# Side-chain edits in a minibinder against a head decoration protein

The target was a head decoration protein from the Terrabacteria group.

Target sequence: MAENLYSKIGEVKLDNLIADSIVPVLVKGITLEKGQGVLKRGTVLGIVTATGLAKVVDSSKTDGTENADCILADDVDTGDGSATTDFPAQAYISGCFNRNALIFGGTDTVEKHETRLRELGIFLKDNIAY

Starting binder sequence: SMSRESMQLMMEIFEMIGQMIKHGMVEDEEMLDRMMKNNLERNLRFMRQQGDSEEAKEFARREFAIMGEEFLAMYRALQ

Backbone model:
């Protein structure tokens, strides 16, 4: 049975975000909370516990989005909050990624989230030597 | 029963963890345990969003427990 919500392993062209494909690159559908403006590919997302909506990860929060969950796969403009609905998107839930291409909320840096990400199956590499 | 989407997610997570063990990316048994727990929680959240039954969620918990033992044995064998 085709499972078009998941898996694009071995066919993914390596780019600035995806570092390699040794770990399967898994993608799932998520819903971004409206009103976050333009979110770029490579934004690390957390999930609001109460709503299940995805927001940029920010360790200063207490709503569940302080914990990294996945990485946004495509740019999405979530607007200024005036929309009547939230925004479907795709996010990576596993794989090997360039640590320098990730985007975090607040004043967070990769070191705040790397252990959690690794324990989910999201590994970070220093893909840029050159 | 478990939706198709939820079953495939679970299977892909198991493949991911197996590959990580085989490639030496799991540092110790405590990391493996946290990976299993964190991924079960993420899987159960997805199943809730899919409307999967409580029986389906219990099936997933049992599968994660079984696979956890298998992955632990695999990890130890590769040390």
């Amino acid at each position: 049975m085709a499972e078009n919500l998941y898996s694009k392993i071995g066919e993914v062209k390596l780019d600035n975000l995806i570092a390699d494909s040794i770990v399967p690159v898994l993608v799932k559908g998520i819903t971004l909370e409206k009103g976050q403006g333009v979110l770029k590919r490579g934004t690390v997302l957390g999930i609001v516990t109460a709503t299940g909506l995805a927001k940029v990860v920010d360790s200063s929060k207490t709503d569940g989005t302080e914990n990294a969950d996945c990485i946004l796969a495509d740019d999405v403009d979530t607007g200024d909050g005036s929309a009547t609905t939230d925004f479907p998107a795709q996010a990576y839930i596993s794989g090997c990624f360039n640590r320098n291409a990730l985007i975090f909320g607040g004043t967070d840096t990769v070191e705040k989230h790397e252990t959690r990400l690794r324990e989910l199956g999201i590994f970070l590499k220093d893909n840029i030597a050159y | 029963s478990m939706s198709r989407e939820s079953m495939q997610l679970m299977m892909e997570i198991f493949e991911m963890i197996g590959q990580m063990i085989k490639h030496g990316m799991v540092e110790d048994e405590e990391m493996l345990d946290r990976m299993m727990k964190n991924n079960l929680e993420r899987n159960l959240r997805f199943m809730r969003q899919q409307g999967d039954s409580e029986e389906a969620k219990e099936f997933a918990r049992r599968e994660f427990a079984i696979m956890g033992e298998e992955f632990l044995a695999m990890y130890r064998a590769l040390q």

Every structure and outcome described here was predicted by computation, and none was measured in a laboratory.

## The faces of binder helices 1 and 2

Round 1 changed M to E at position 35 and R to K at position 42. The variant was predicted to bind far less strongly than the incumbent, the starting design. In helix 2, M35 had rested on the target's E119, while R42 hydrogen-bonded to the target backbone at D69, I93 and L120. A glutamate might repel E119, but no reliable complex emerged to show this.

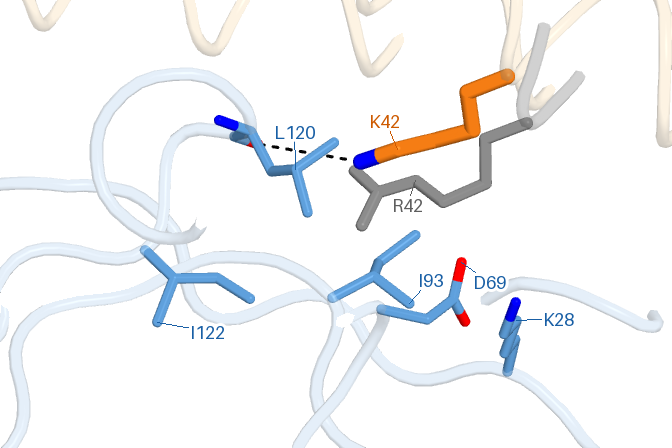
R to K at position 42 near the target's D69, I93 and L120, with the old side chain gray, the new one orange and target residues blue. Only one of the repeated predictions is pictured each time, with dashes for its possible hydrogen bonds; the description keeps to bonds found in a majority of the models.

Round 2 combined M to H at position 20, in helix 1, with R to K at position 42, and seemed strongly to disfavor complex formation in the model. Histidine kept methionine's contacts with the target's V23, G121 and F123 and added a hydrogen bond to the G121 backbone. Lysine bonded only to D69, plausibly because its single amine cannot span the carbonyls that arginine's broad guanidinium reached.

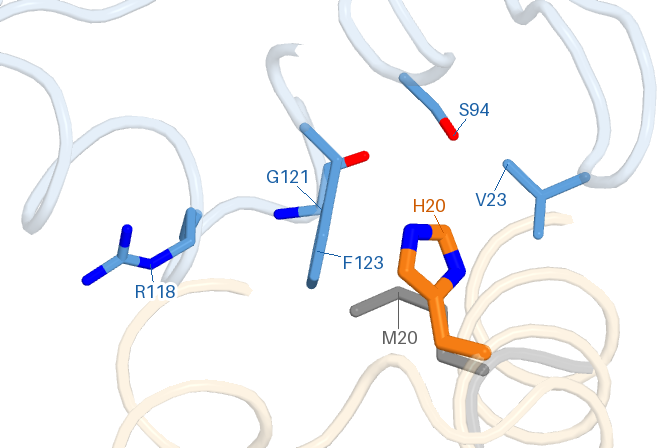
M to H at position 20 beside the target's V23, G121 and F123.

For round 3, M to I at position 16 and M to Y at position 31, the result was much poorer predicted binding. The shorter, branched isoleucine touched the target's P24 and L26 instead of S94 and G121. Tyrosine bonded to the backbone of the target's R118 but gave up F123. Flexible methionines may have fitted these surfaces better.

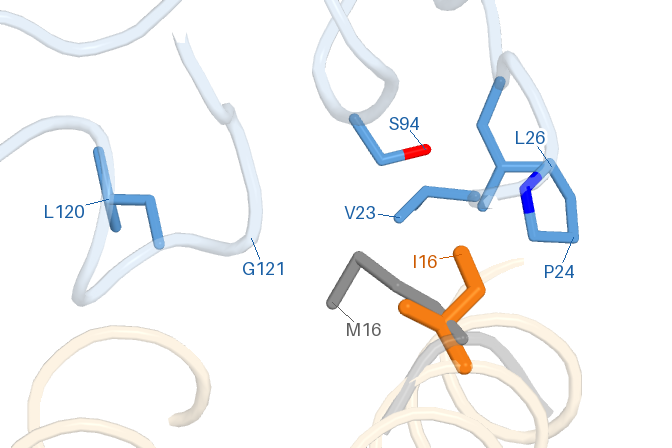
M to I at position 16 among the target's P24, L26, S94 and G121.

## Helix 2 and the loop preceding it

Once round 4 introduced M to K at position 35 and R to K at position 45, the modelled interaction weakened sharply. R45 had lain against the target's I47 and formed a salt bridge with D69. Although lysine preserved that charge and might have complemented E119 from position 35, the variant could not be placed with confidence.

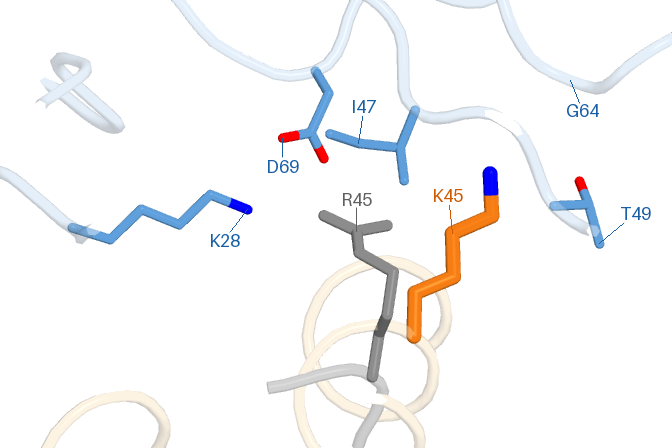
R to K at position 45 near the target's K28, I47 and D69.

The round 5 variant, with N to D at position 38 and R to K at position 45, was expected to bind far less strongly than the incumbent. Aspartate turned a hydrogen bond with the target's R116 into a salt bridge but sat near the like-charged E119. Lysine lost the bridge to D69 and only grazed I47. These costs probably outweighed the new ion pair.

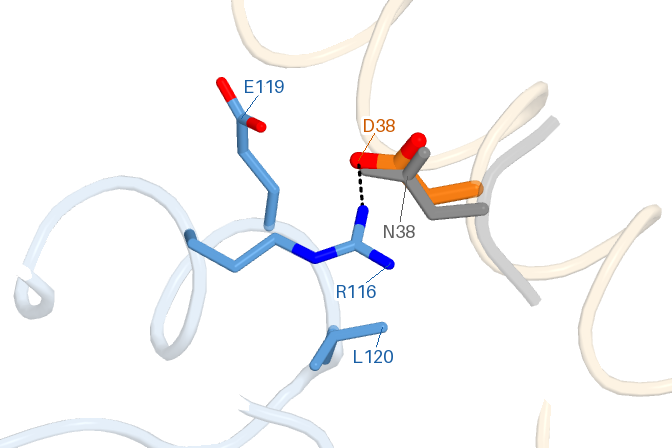
N to D at position 38 beside the target's R116 and E119.

Round 6, E to D at position 27 and R to L at position 42, appeared greatly to disfavor the modelled complex, and no dependable pose was found. Shortening the loop glutamate may have strained its salt bridge with the target's R118, and leucine's side chain could supply none of R42's hydrogen bonds.

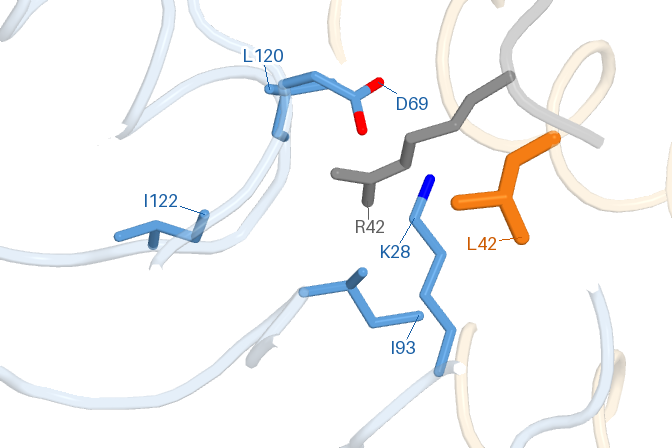
R to L at position 42 near the target's D69, I93 and L120.

Round 7 made Q to Y at position 8 and M to F at position 25, leaving predicted binding essentially unaffected. Tyrosine lost glutamine's contact with the target's Y6. In the loop, phenylalanine retained the target's V23 and F123 and also reached C96, suggesting that this nonpolar patch had room for a ring. The incumbent stayed.

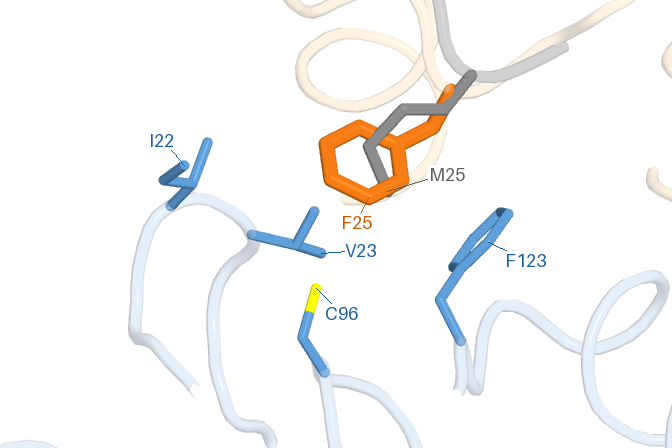
M to F at position 25 against the target's V23, C96 and F123.

With N to Y at position 38 and R to K at position 42 in round 8, the predicted interaction weakened greatly. Tyrosine leaned on the target's E119 and gave up the hydrogen bond to R116. Lysine bonded to the I93 and L120 backbone but missed D69, again reproducing only part of arginine's network.

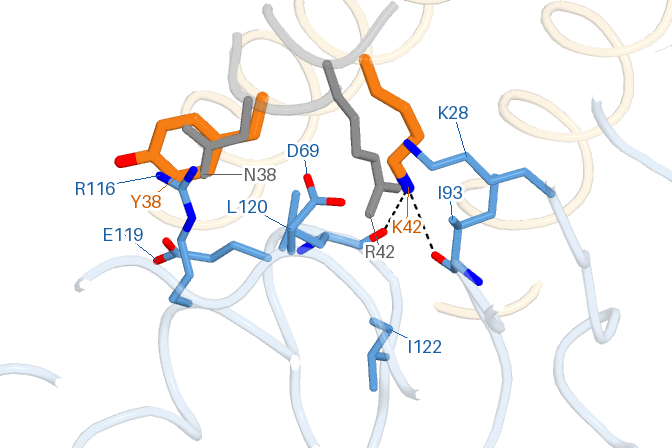
N to Y at position 38 and R to K at position 42 near the target's D69, I93, R116, E119 and L120.

Round 9 paired E to Q at position 15 with R to Y at position 34, and the variant was computed to bind less strongly than the incumbent. Position 15 went from no stable contact to merely brushing the target's K8. Tyrosine still lay against the target's E119 but lacked arginine's salt bridge, the likelier source of the decline.

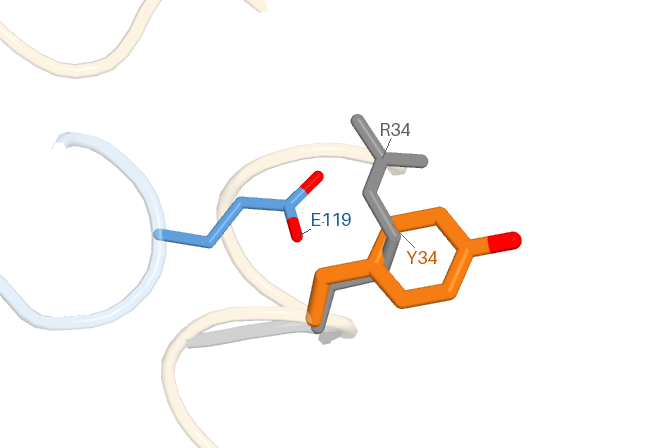
R to Y at position 34 beside the target's E119.

## The helical faces and their periphery

Round 10, K to A at position 22 and N to H at position 43, seemed strongly to favor complex formation in the model, and the variant became the incumbent. Neither position made steady contact with the target before or after. The binder's R42 gained packing against the target's D69, and its N38 switched from R116 to E119, though that switch had also accompanied the neutral round 7. The contacts did not explain so large a gain.

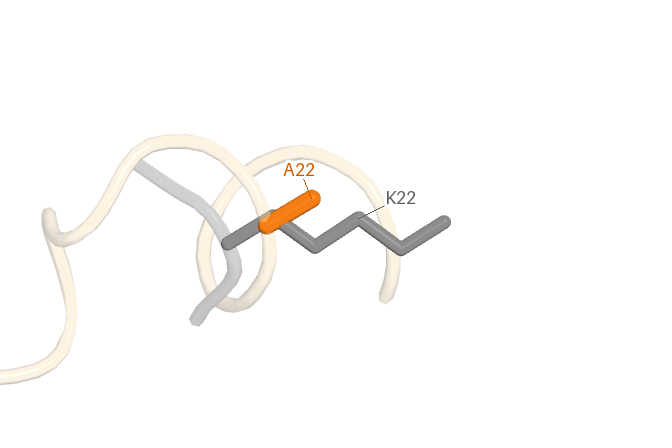
K to A at position 22, with no target residue close enough to be drawn.

Round 11, R to W at position 42 and Q to M at position 49, gave much poorer predicted binding and no trustworthy pose. Q49 had hydrogen-bonded to the backbone of the target's G52, which methionine's side chain could not do. Tryptophan may also have been too bulky for the site R42 occupied.

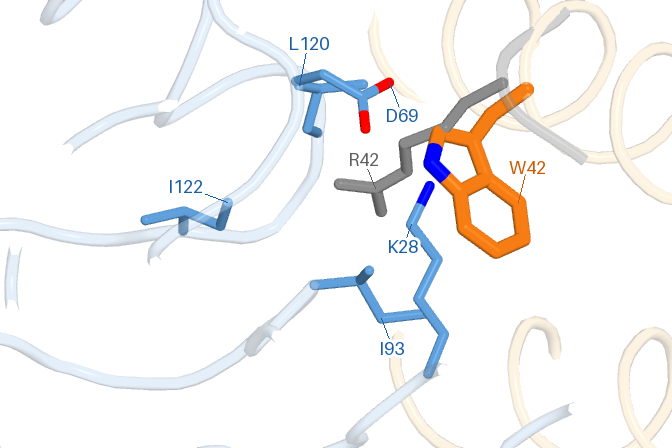
R to W at position 42 near the target's D69, I93 and L120.

When round 12 introduced R to F at position 34 and R to P at position 42, the modelled interaction weakened severely and its geometry was uncertain. The edits removed both the charge paired with the target's E119 and the group bonded to its backbone. Proline could also have distorted helix 2.

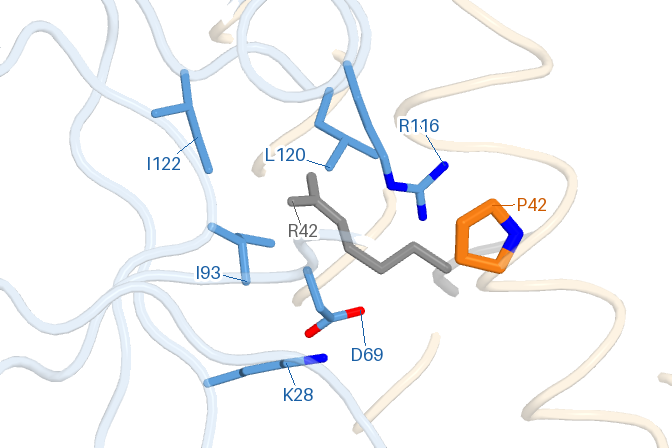
R to P at position 42, with the variant laid onto the earlier design's pose near the target's D69, I93 and L120.

The round 13 variant, L to R at position 9 and M to A at position 31, was predicted to bind far less strongly than the incumbent. Arginine kept leucine's contact with the target's I93 and bonded to the V27 backbone, but also lay against the positive K28. Alanine reached neither R118 nor F123 on the target. Lost packing or crowded charge could each have contributed.

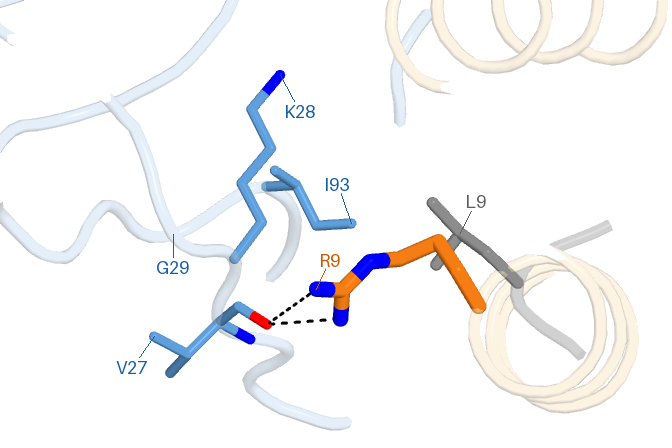
L to R at position 9 beside the target's V27, K28 and I93.

Round 14, M to K at position 16 and R to L at position 34, appeared to disfavor the predicted complex. Lysine put a charge against the target's nonpolar V23, P24 and L26 and, like isoleucine earlier, lost S94 and G121. Leucine touched the target's E119 without a salt bridge, echoing round 9.

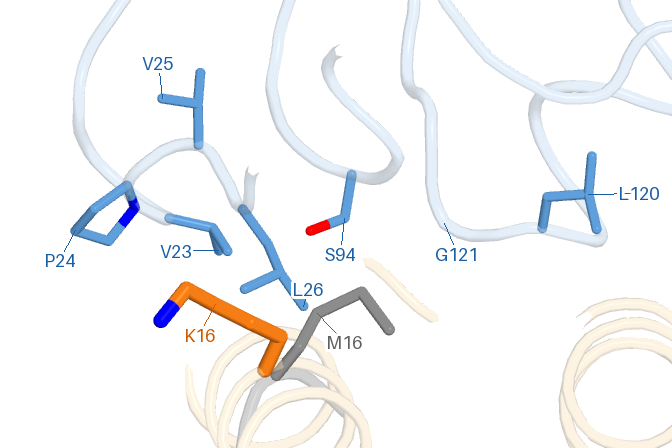
M to K at position 16 among the target's V23, P24, L26, S94 and G121.

Round 15 made R to A at position 42 and R to S at position 45, with predicted binding about unchanged, so the incumbent remained. Alanine only skimmed the target's K28 and D69, and serine its I47, while the binder's R48 gained a hydrogen bond to the target backbone at T49. Neither arginine was therefore indispensable. Relief from like charges or from burying polar groups may have offset the lost bonds, but the contacts left this unresolved.

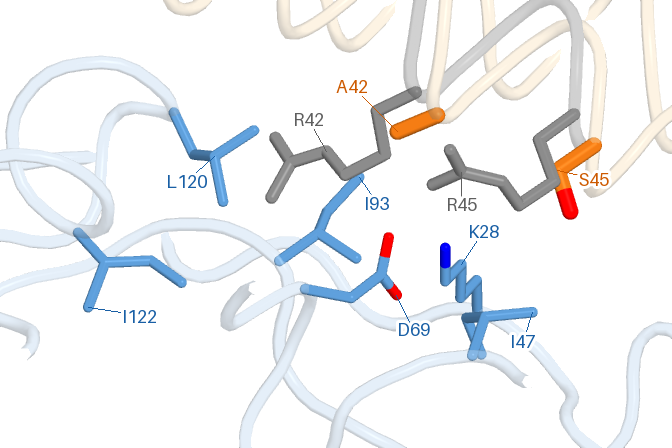
R to A at position 42 and R to S at position 45 near the target's K28, I47, D69, I93 and L120.

Once round 16 introduced M to V at position 20 and Y to H at position 75, the predicted interaction strengthened greatly, and this variant became the incumbent. Valine kept the target's V23 and F123 while releasing G121. Position 75, in helix 3, had no steady target contact either way. A compact hydrophobic residue may have suited the patch better than methionine or histidine, although neither edit was tested alone.

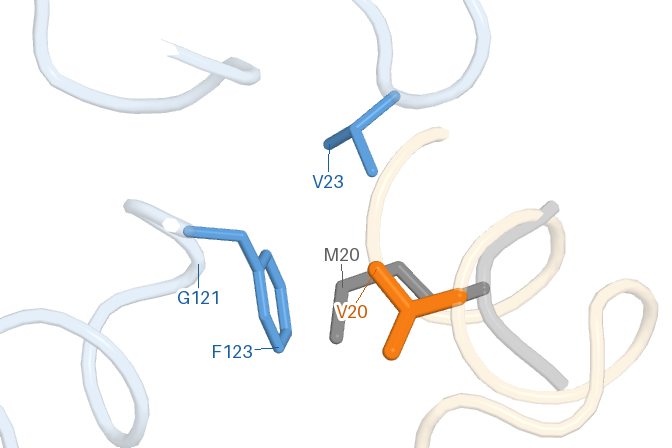
M to V at position 20 beside the target's V23, G121 and F123.

The round 17 variant, L to P at position 9 and R to N at position 42, was expected to bind less strongly than the incumbent. Proline touched the target's Y6 instead of I93, and the binder's I13 also lost I93, perhaps through distortion of helix 1. Asparagine made only glancing contact with the target's Y6, D69 and L120.

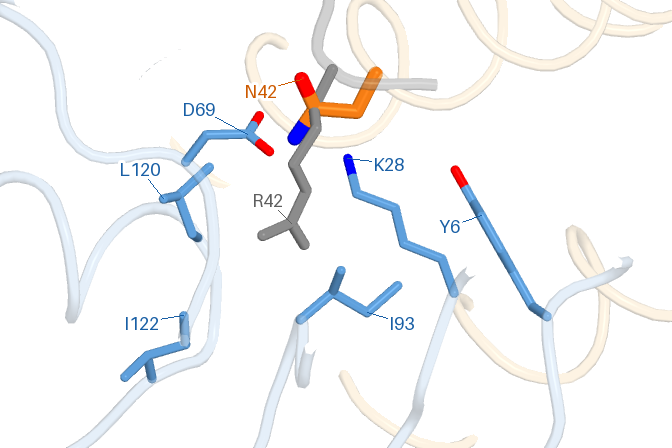
R to N at position 42 near the target's Y6, D69 and L120.

## The interface as a whole

The best design came from round 16 and had a confidently modelled interface. It carried K to A at position 22, N to H at position 43, M to V at position 20 and Y to H at position 75, and was predicted to bind far better than the starting design.

Its sequence: SMSRESMQLMMEIFEMIGQVIAHGMVEDEEMLDRMMKNNLERHLRFMRQQGDSEEAKEFARREFAIMGEEFLAMHRALQ

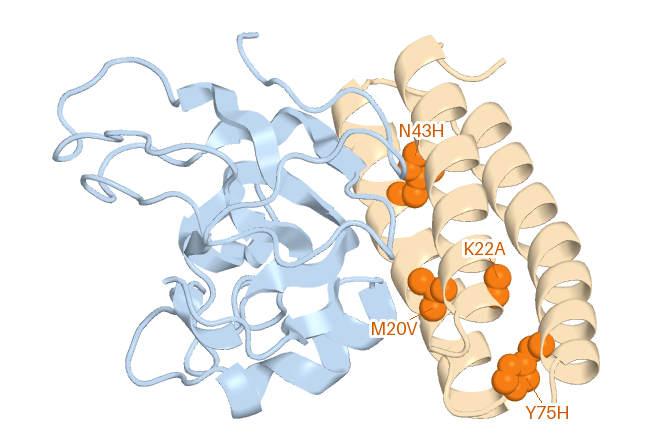
The whole final complex, with the target pale blue, the binder pale orange and side chains differing from the start as orange spheres.

Because edits always came in pairs, preferences at single positions remained inferences. The predictions favored a hydrophobic binder face: L9 and I13 on the target's I93, M16 reaching its S94 and G121, and V20, M25 and M31 around its F123. Phenylalanine was tolerated at position 25.

Along helix 2, they favored R34 and M35 against the target's E119, and neutral hydrogen-bonding residues at positions 38, 39 and 49. R42 bonded to the target backbone and R45 lay on I47, though alanine and serine together served about as well.

The predictions argued against charge at positions 9, 16 and 35, lysine in place of R42 or R45, leucine or tryptophan at position 42, and proline within the contacting helices. New polar contacts did not make up for disturbed packing, whereas the pairs of edits that raised predicted binding left the hydrophobic face nonpolar and included changes away from the target.